The target is a transposase family protein from Alphaproteobacteria, possibly a single domain of it.

Target sequence: MERRGSKRFAEQISQALRAEFGGNPSSVKTVARLVNANERAVKNWFDAVNGPNGEFLIRLCRHSDQVLETVLLLSGRTELVKIRNILCAKEKLRQILALLEEIESANPDS

Starting nanobody, numbered sequentially along the chain: DVQLQESGGGLVQAGGSLRLSCAASGSTLSDGGMGWWRQAPGKEREFVARIFLGGSTKLADSVKGRFTISIDSAENTLALQMNRLKPEDTAVYYCFAQGRDLYWGQGTQVTVSS

Structure prediction before any mutation:
């Protein structure tokens, strides 16, 4: 039971890290620098040997939306994932509209 | 549980196109979204693309501009449109869904010949 839960956590974090940063040795170095962890520990996270402890998990969430979404899914807070994705879409739309407004202001006769 | 079935793989010449589909049964269009990973012979499984129910997407840098991911929530199916295929796209493509667990399909072979 505990092994199954630990494996699920480690696999989900590994998937998130590899999707976010890639799966190569430079990705390990990048993440180690970002969260101030030793490279061996980080490589173990990428390889799903084990997951990060809570402090490192918090640091990873600061640098990766993929890790954050994984944590929300694992904690059963799927509504928060939906809300965040909608808000990100709204923000991107706002940025596009602002860009179009800027272009129209620069070329009023167009 | 969640069952995922890929289709649409095959042999195609470089520069060609393929469309992969993933049919899902059970409660599969989870809020964690669905996507595609691939694995070439002798290599580790590699992220390709992901889409959430809200329509936001993420694609690997190696496929941006060439691949498009979409979902038909009414049909409970996921699609990957692969254009301008290259030999390096040759791999087994796996559909996945993310929730409290990771769910994987059986894989479908895509082979791109020069």

All structures and outcomes here are computational predictions, and none comes from an experiment.

The first trial changes Gly99 to Asp and Arg100 to Ser in the binder's CDR3, and the predicted effect on binding is negative. In the starting design, which serves as the reference, both residues hydrogen-bond through their backbones to target Gln12, and Arg100 also to target Arg8. The variant has no reliable pose, perhaps because these bonds need a particular loop shape.

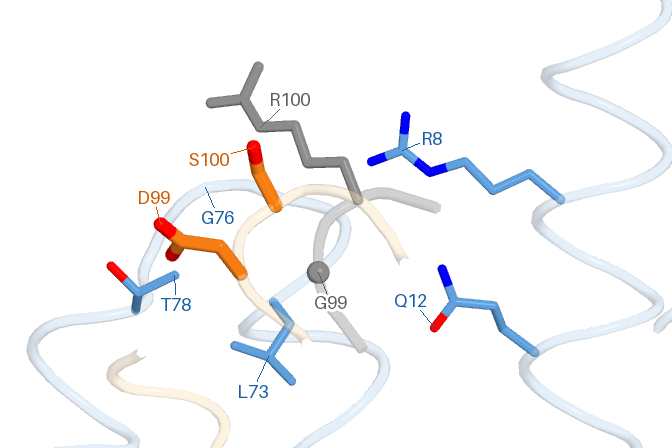
Gly99 to Asp and Arg100 to Ser near target Arg8, Gln12 and Leu73, with old side chains gray, new ones orange and target residues blue. Here and below, any dashes link polar atoms that lie close in one sampled model; the description keeps to bonds found in a majority of the models.

The mutant combining Gln98 to Thr with Leu102 to Glu is classed as reducing predicted affinity. Binder Gln98 hydrogen-bonds to target Gln12 and Thr70 and rests against Gln12 and Leu73, while binder Leu102 lies against target Glu11 and Gln12. The mutant cannot be placed with confidence. Threonine may be too short, and glutamate may be repelled by Glu11.

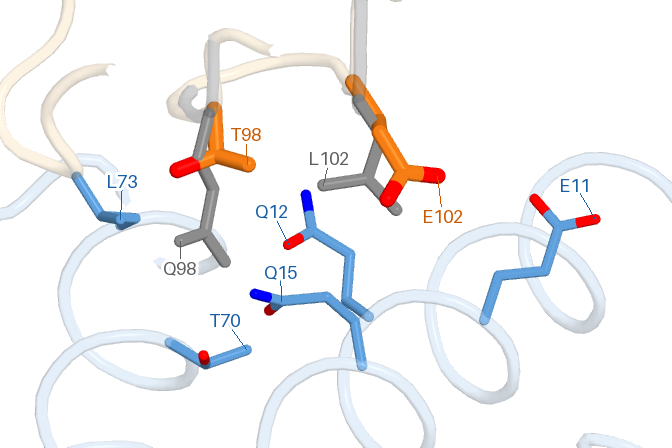
Gln98 to Thr and Leu102 to Glu, laid onto the earlier pose, with target Glu11, Gln12, Thr70 and Leu73.

Gln98 to Thr and Leu102 to Thr, when placed in the reference, shift modelled binding unfavorably. The pose is again uncertain although no charge is added, so repulsion alone cannot explain both results. Both variants shorten residue 98 and remove leucine's nonpolar surface.

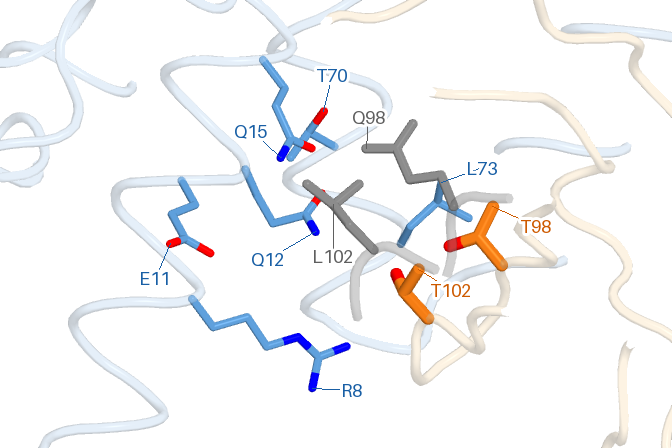
Gln98 to Thr and Leu102 to Thr with target Glu11, Gln12, Thr70 and Leu73.

When Gln98 to Trp and Asp101 to Gln are introduced, the complex is predicted to be weaker. Tryptophan replaces a flexible hydrogen-bonding amide with a bulky ring, and glutamine cannot keep the salt bridge from binder Asp101 to target Arg8. No dependable pose emerges, and the two effects cannot be separated.

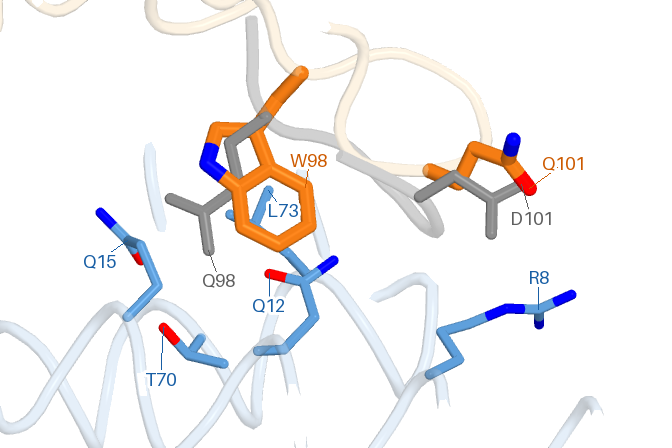
Gln98 to Trp and Asp101 to Gln, laid onto the earlier pose, with target Arg8, Gln12 and Thr70.

The next trial evaluates Gly32 to Asp in CDR1 with Ser56 to Met in CDR2, which together hurt computed binding. The original residues only graze target Leu73 and Asn85, respectively. Such marginal contacts do not explain why the binder's placement becomes uncertain.

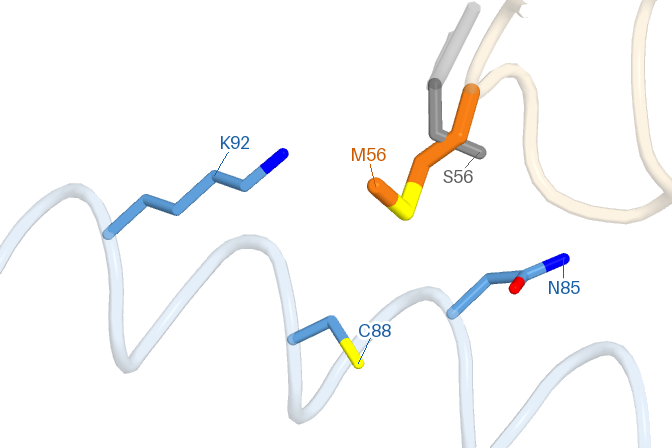
Ser56 to Met with target Asn85, Cys88 and Lys92.

The predicted effect of Asp31 to Ile with Leu102 to Pro is negative, and the pose is unresolved. Binder Asp31, in CDR1, merely brushes target Leu73 and Thr78. Proline removes the leucine side chain that meets target Glu11 and Gln12 and may distort CDR3, though neither mutation is isolated.

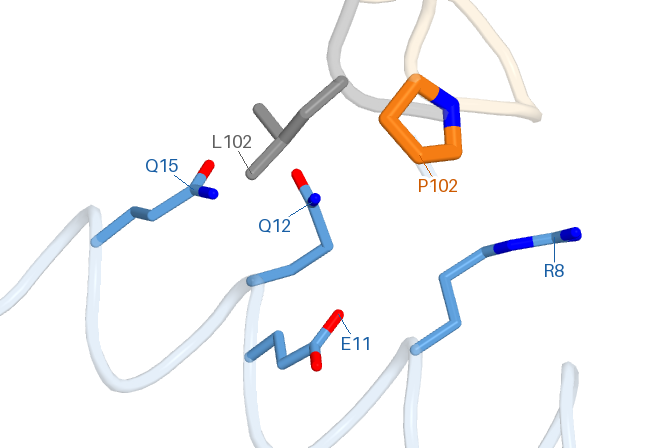
Leu102 to Pro with target Arg8, Glu11, Gln12 and Gln15.

Leu102 to Phe, made alone, is classed as lowering predicted affinity. Phenylalanine keeps the position hydrophobic, yet yields no trustworthy pose. The helix surface at target Glu11 and Gln12 therefore seems to suit leucine's particular size and shape.

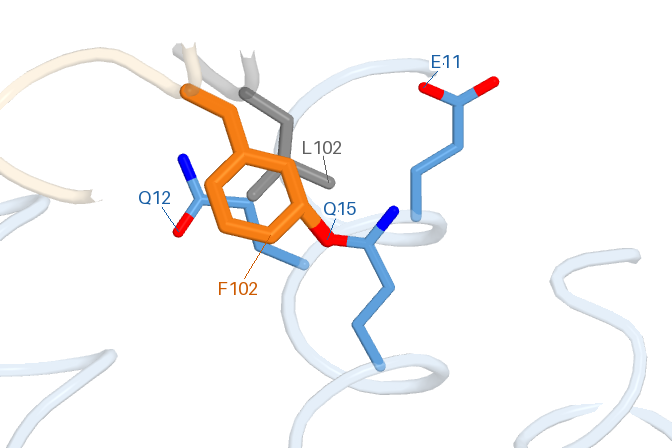
Leu102 to Phe with target Glu11, Gln12 and Gln15.

Placing Arg100 to Gly and Leu102 to Val in the reference moves computed binding in an unfavorable direction. The binding arrangement is poorly defined. Valine may not reach as far along the target helix as leucine, and glycine may loosen the loop that bonds to target Arg8 and Gln12.

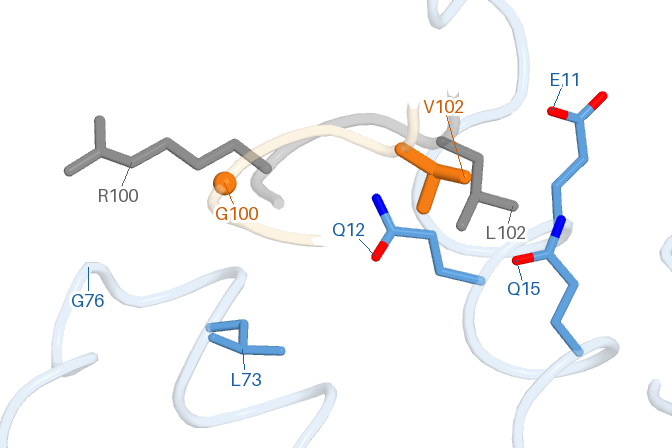
Arg100 to Gly and Leu102 to Val with target Glu11, Gln12, Gln15 and Leu73.

When Arg100 to Gly is introduced by itself, the modelled complex is weaker. This mutation suffices to leave the pose in doubt, so the preceding trial says little about valine. Since the hydrogen bonds of binder Arg100 use its backbone, the side chain may contribute indirectly, by shaping CDR3.

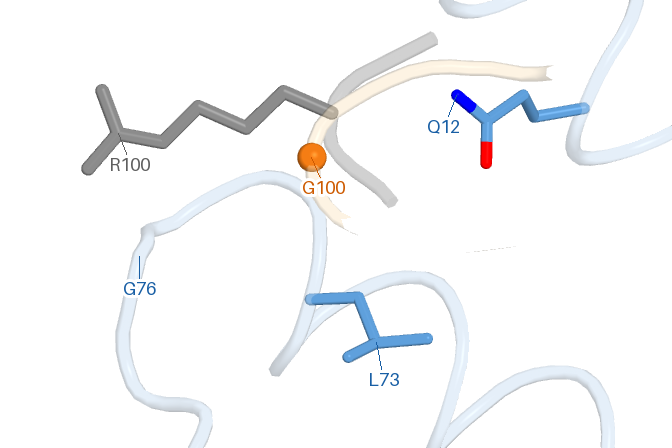
Arg100 to Gly with target Gln12, Leu73 and Gly76.

Binding is next evaluated for Gly55 to Val and Thr57 to Arg in CDR2, which are predicted to help greatly. Neither original residue has a persistent target contact. Val55 now lies against target Asn85, whereas Arg57 still finds no stable partner. Elsewhere, binder Arg50 gains a salt bridge to target Glu69, Phe52 meets target Leu73, and Leu53 meets target Thr78, although binder Gln98 stops packing against Gln12. CDR2 appears to settle more fully onto the target helices, but the credit belongs to the pair. Both mutations enter the reference.

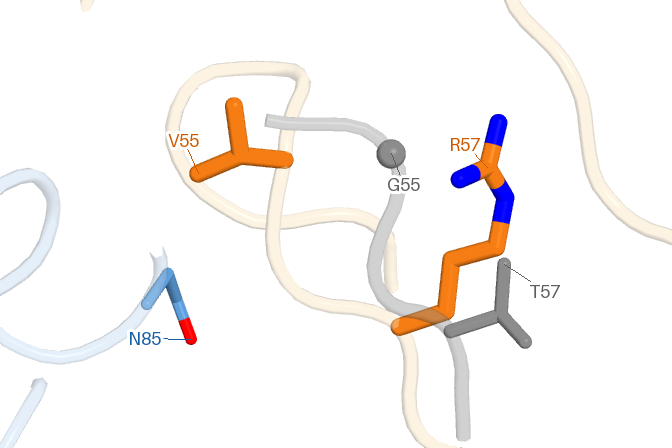
Gly55 to Val and Thr57 to Arg with target Asn85.

The effect of Asp101 to Ser on predicted binding is neutral. This CDR3 residue gives up its packing and salt bridge with target Arg8 and instead hydrogen-bonds to target Arg3. One polar contact may compensate for the other, suggesting that the salt bridge is replaceable. The reference keeps Asp101.

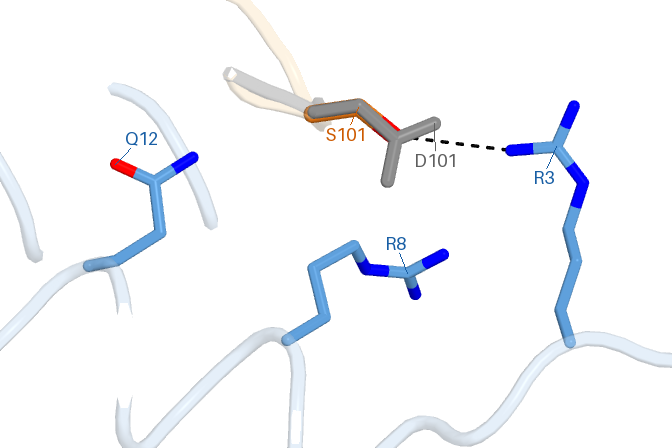
Asp101 to Ser with target Arg3, Arg8 and Gln12.

The mutant Lys58 to Tyr is classed as enhancing predicted affinity. The CDR2 lysine forms a salt bridge with target Glu20 and touches Gln66. Tyrosine gives up that bridge but spreads across target Asp65, Gln66 and Glu69 and hydrogen-bonds to Glu69, while binder framework residue Trp37 gains contact with target Ala19. A broad ring with a polar tip apparently suits this acidic surface better than a flexible positive charge. Tyr58 is carried forward.

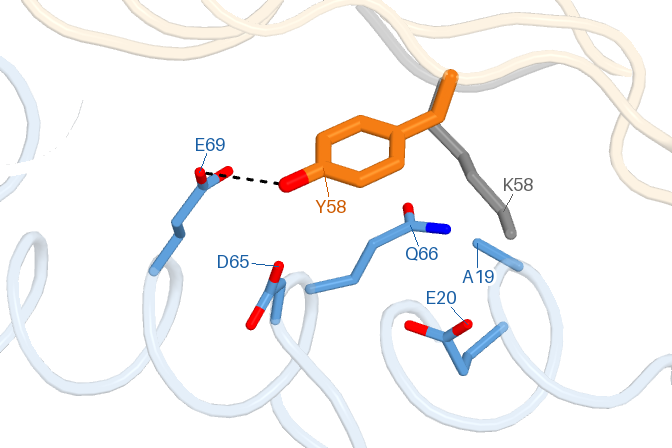
Lys58 to Tyr with target Glu20, Asp65, Gln66 and Glu69.

Phe52 to Arg, when placed in the reference, shifts modelled binding sharply for the worse. The CDR2 phenylalanine covers target Glu69, Leu73 and Val81. Arginine retains Glu69 and Leu73 and adds a salt bridge to Glu69, but loses Val81. Binder Ser56 also loses its hydrogen bond to Glu69, and binder Trp37 and Tyr58 part from target Ala19 and Asp65, respectively. A charged group probably fits poorly in this partly hydrophobic site and may compete with Ser56 for Glu69.

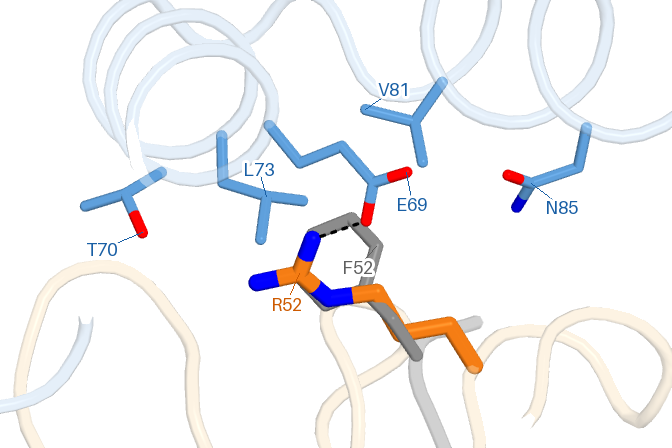
Phe52 to Arg with target Glu69, Leu73 and Val81.

When Ser56 to Val is introduced, the predicted complex is about as tight as before. Serine hydrogen-bonds to target Glu69 and Asn85, whereas valine only skims these residues and Val81, and binder Tyr58 loses contact with target Asp65. The hydrogen bonds may add little net stability because water can satisfy the same groups. Ser56 stays in the reference.

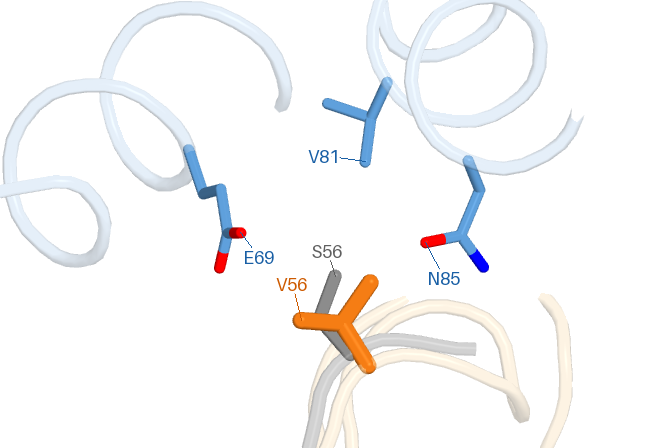
Ser56 to Val with target Glu69, Val81 and Asn85.

A further trial evaluates Phe52 to Met with Leu53 to Ile, which help computed binding. Met52 keeps target Glu69 and Leu73 but not Val81, while Ile53 retains leucine's contacts with target Thr78 and Val81 and adds Lys82. Binder Val55 also reaches Lys82, binder Asp101 packs against target Arg8, and binder Arg50 trades its Glu69 salt bridge for a hydrogen bond to target Gln15. Since methionine also gives up Val81, that loss alone is unlikely to explain the result with arginine at position 52. The pair may offer a better nonpolar fit, though the individual contributions are unknown, and both join the reference.

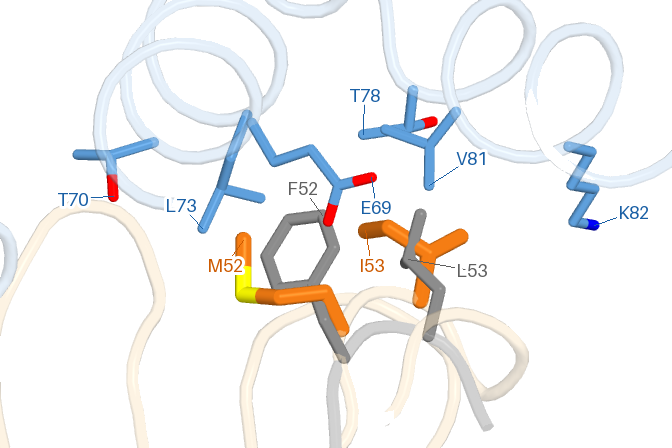
Phe52 to Met and Leu53 to Ile with target Glu69, Leu73, Thr78, Val81 and Lys82.

The predicted effect of Arg50 to Trp is strongly negative. The CDR2 arginine hydrogen-bonds to target Gln15 and Gln66, whereas tryptophan only leans on Gln66. Hydrogen bonds from binder Gln98 to target Thr70 and from the binder's Arg100 backbone to target Gln12 also disappear. The rigid ring seems unable to link the two helices and may disturb the seating of CDR3. Arg50 is retained.

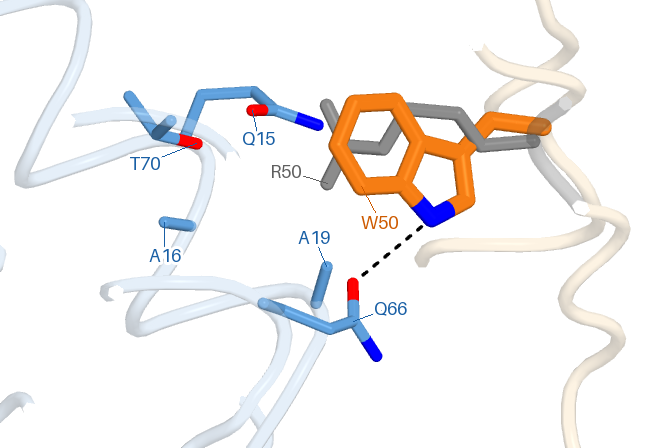
Arg50 to Trp with target Gln15, Ala19, Gln66 and Thr70.

The best design overall carries Phe52 to Met, Leu53 to Ile, Gly55 to Val, Thr57 to Arg and Lys58 to Tyr, all in CDR2. It has a confidently modelled interface and is predicted to bind far better than the starting design.

Final sequence: DVQLQESGGGLVQAGGSLRLSCAASGSTLSDGGMGWWRQAPGKEREFVARIMIGVSRYLADSVKGRFTISIDSAENTLALQMNRLKPEDTAVYYCFAQGRDLYWGQGTQVTVSS

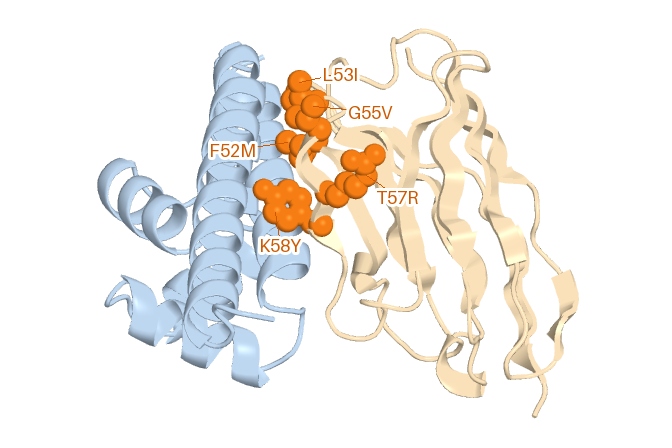
The final complex, with the target pale blue, the binder pale orange and side chains that differ from the start as orange spheres.

Against this target, the predictions favor preserving the CDR3 contacts around target Gln12: an amide at binder position 98, the backbone of Gly99 and Arg100, and leucine at 102. Glycine at 100 and phenylalanine at 102 are each disfavored on their own. Binder framework residues Trp37, Glu44, Arg45 and Phe47 hold target Gln15, Arg18 and Ala19, although no trial varies them.

In CDR2, the predictions favor a long hydrogen-bond donor at 50, aliphatic side chains at 52, 53 and 55 along the target surface from Leu73 to Asn85, and tyrosine at 58 beside target Glu69. Arg57 accompanies Val55 without a demonstrated role of its own, while positions 56 and 101 tolerate valine and serine, respectively. The modelled results argue against a bulky ring at 50 and against arginine at 52, even though it adds a salt bridge.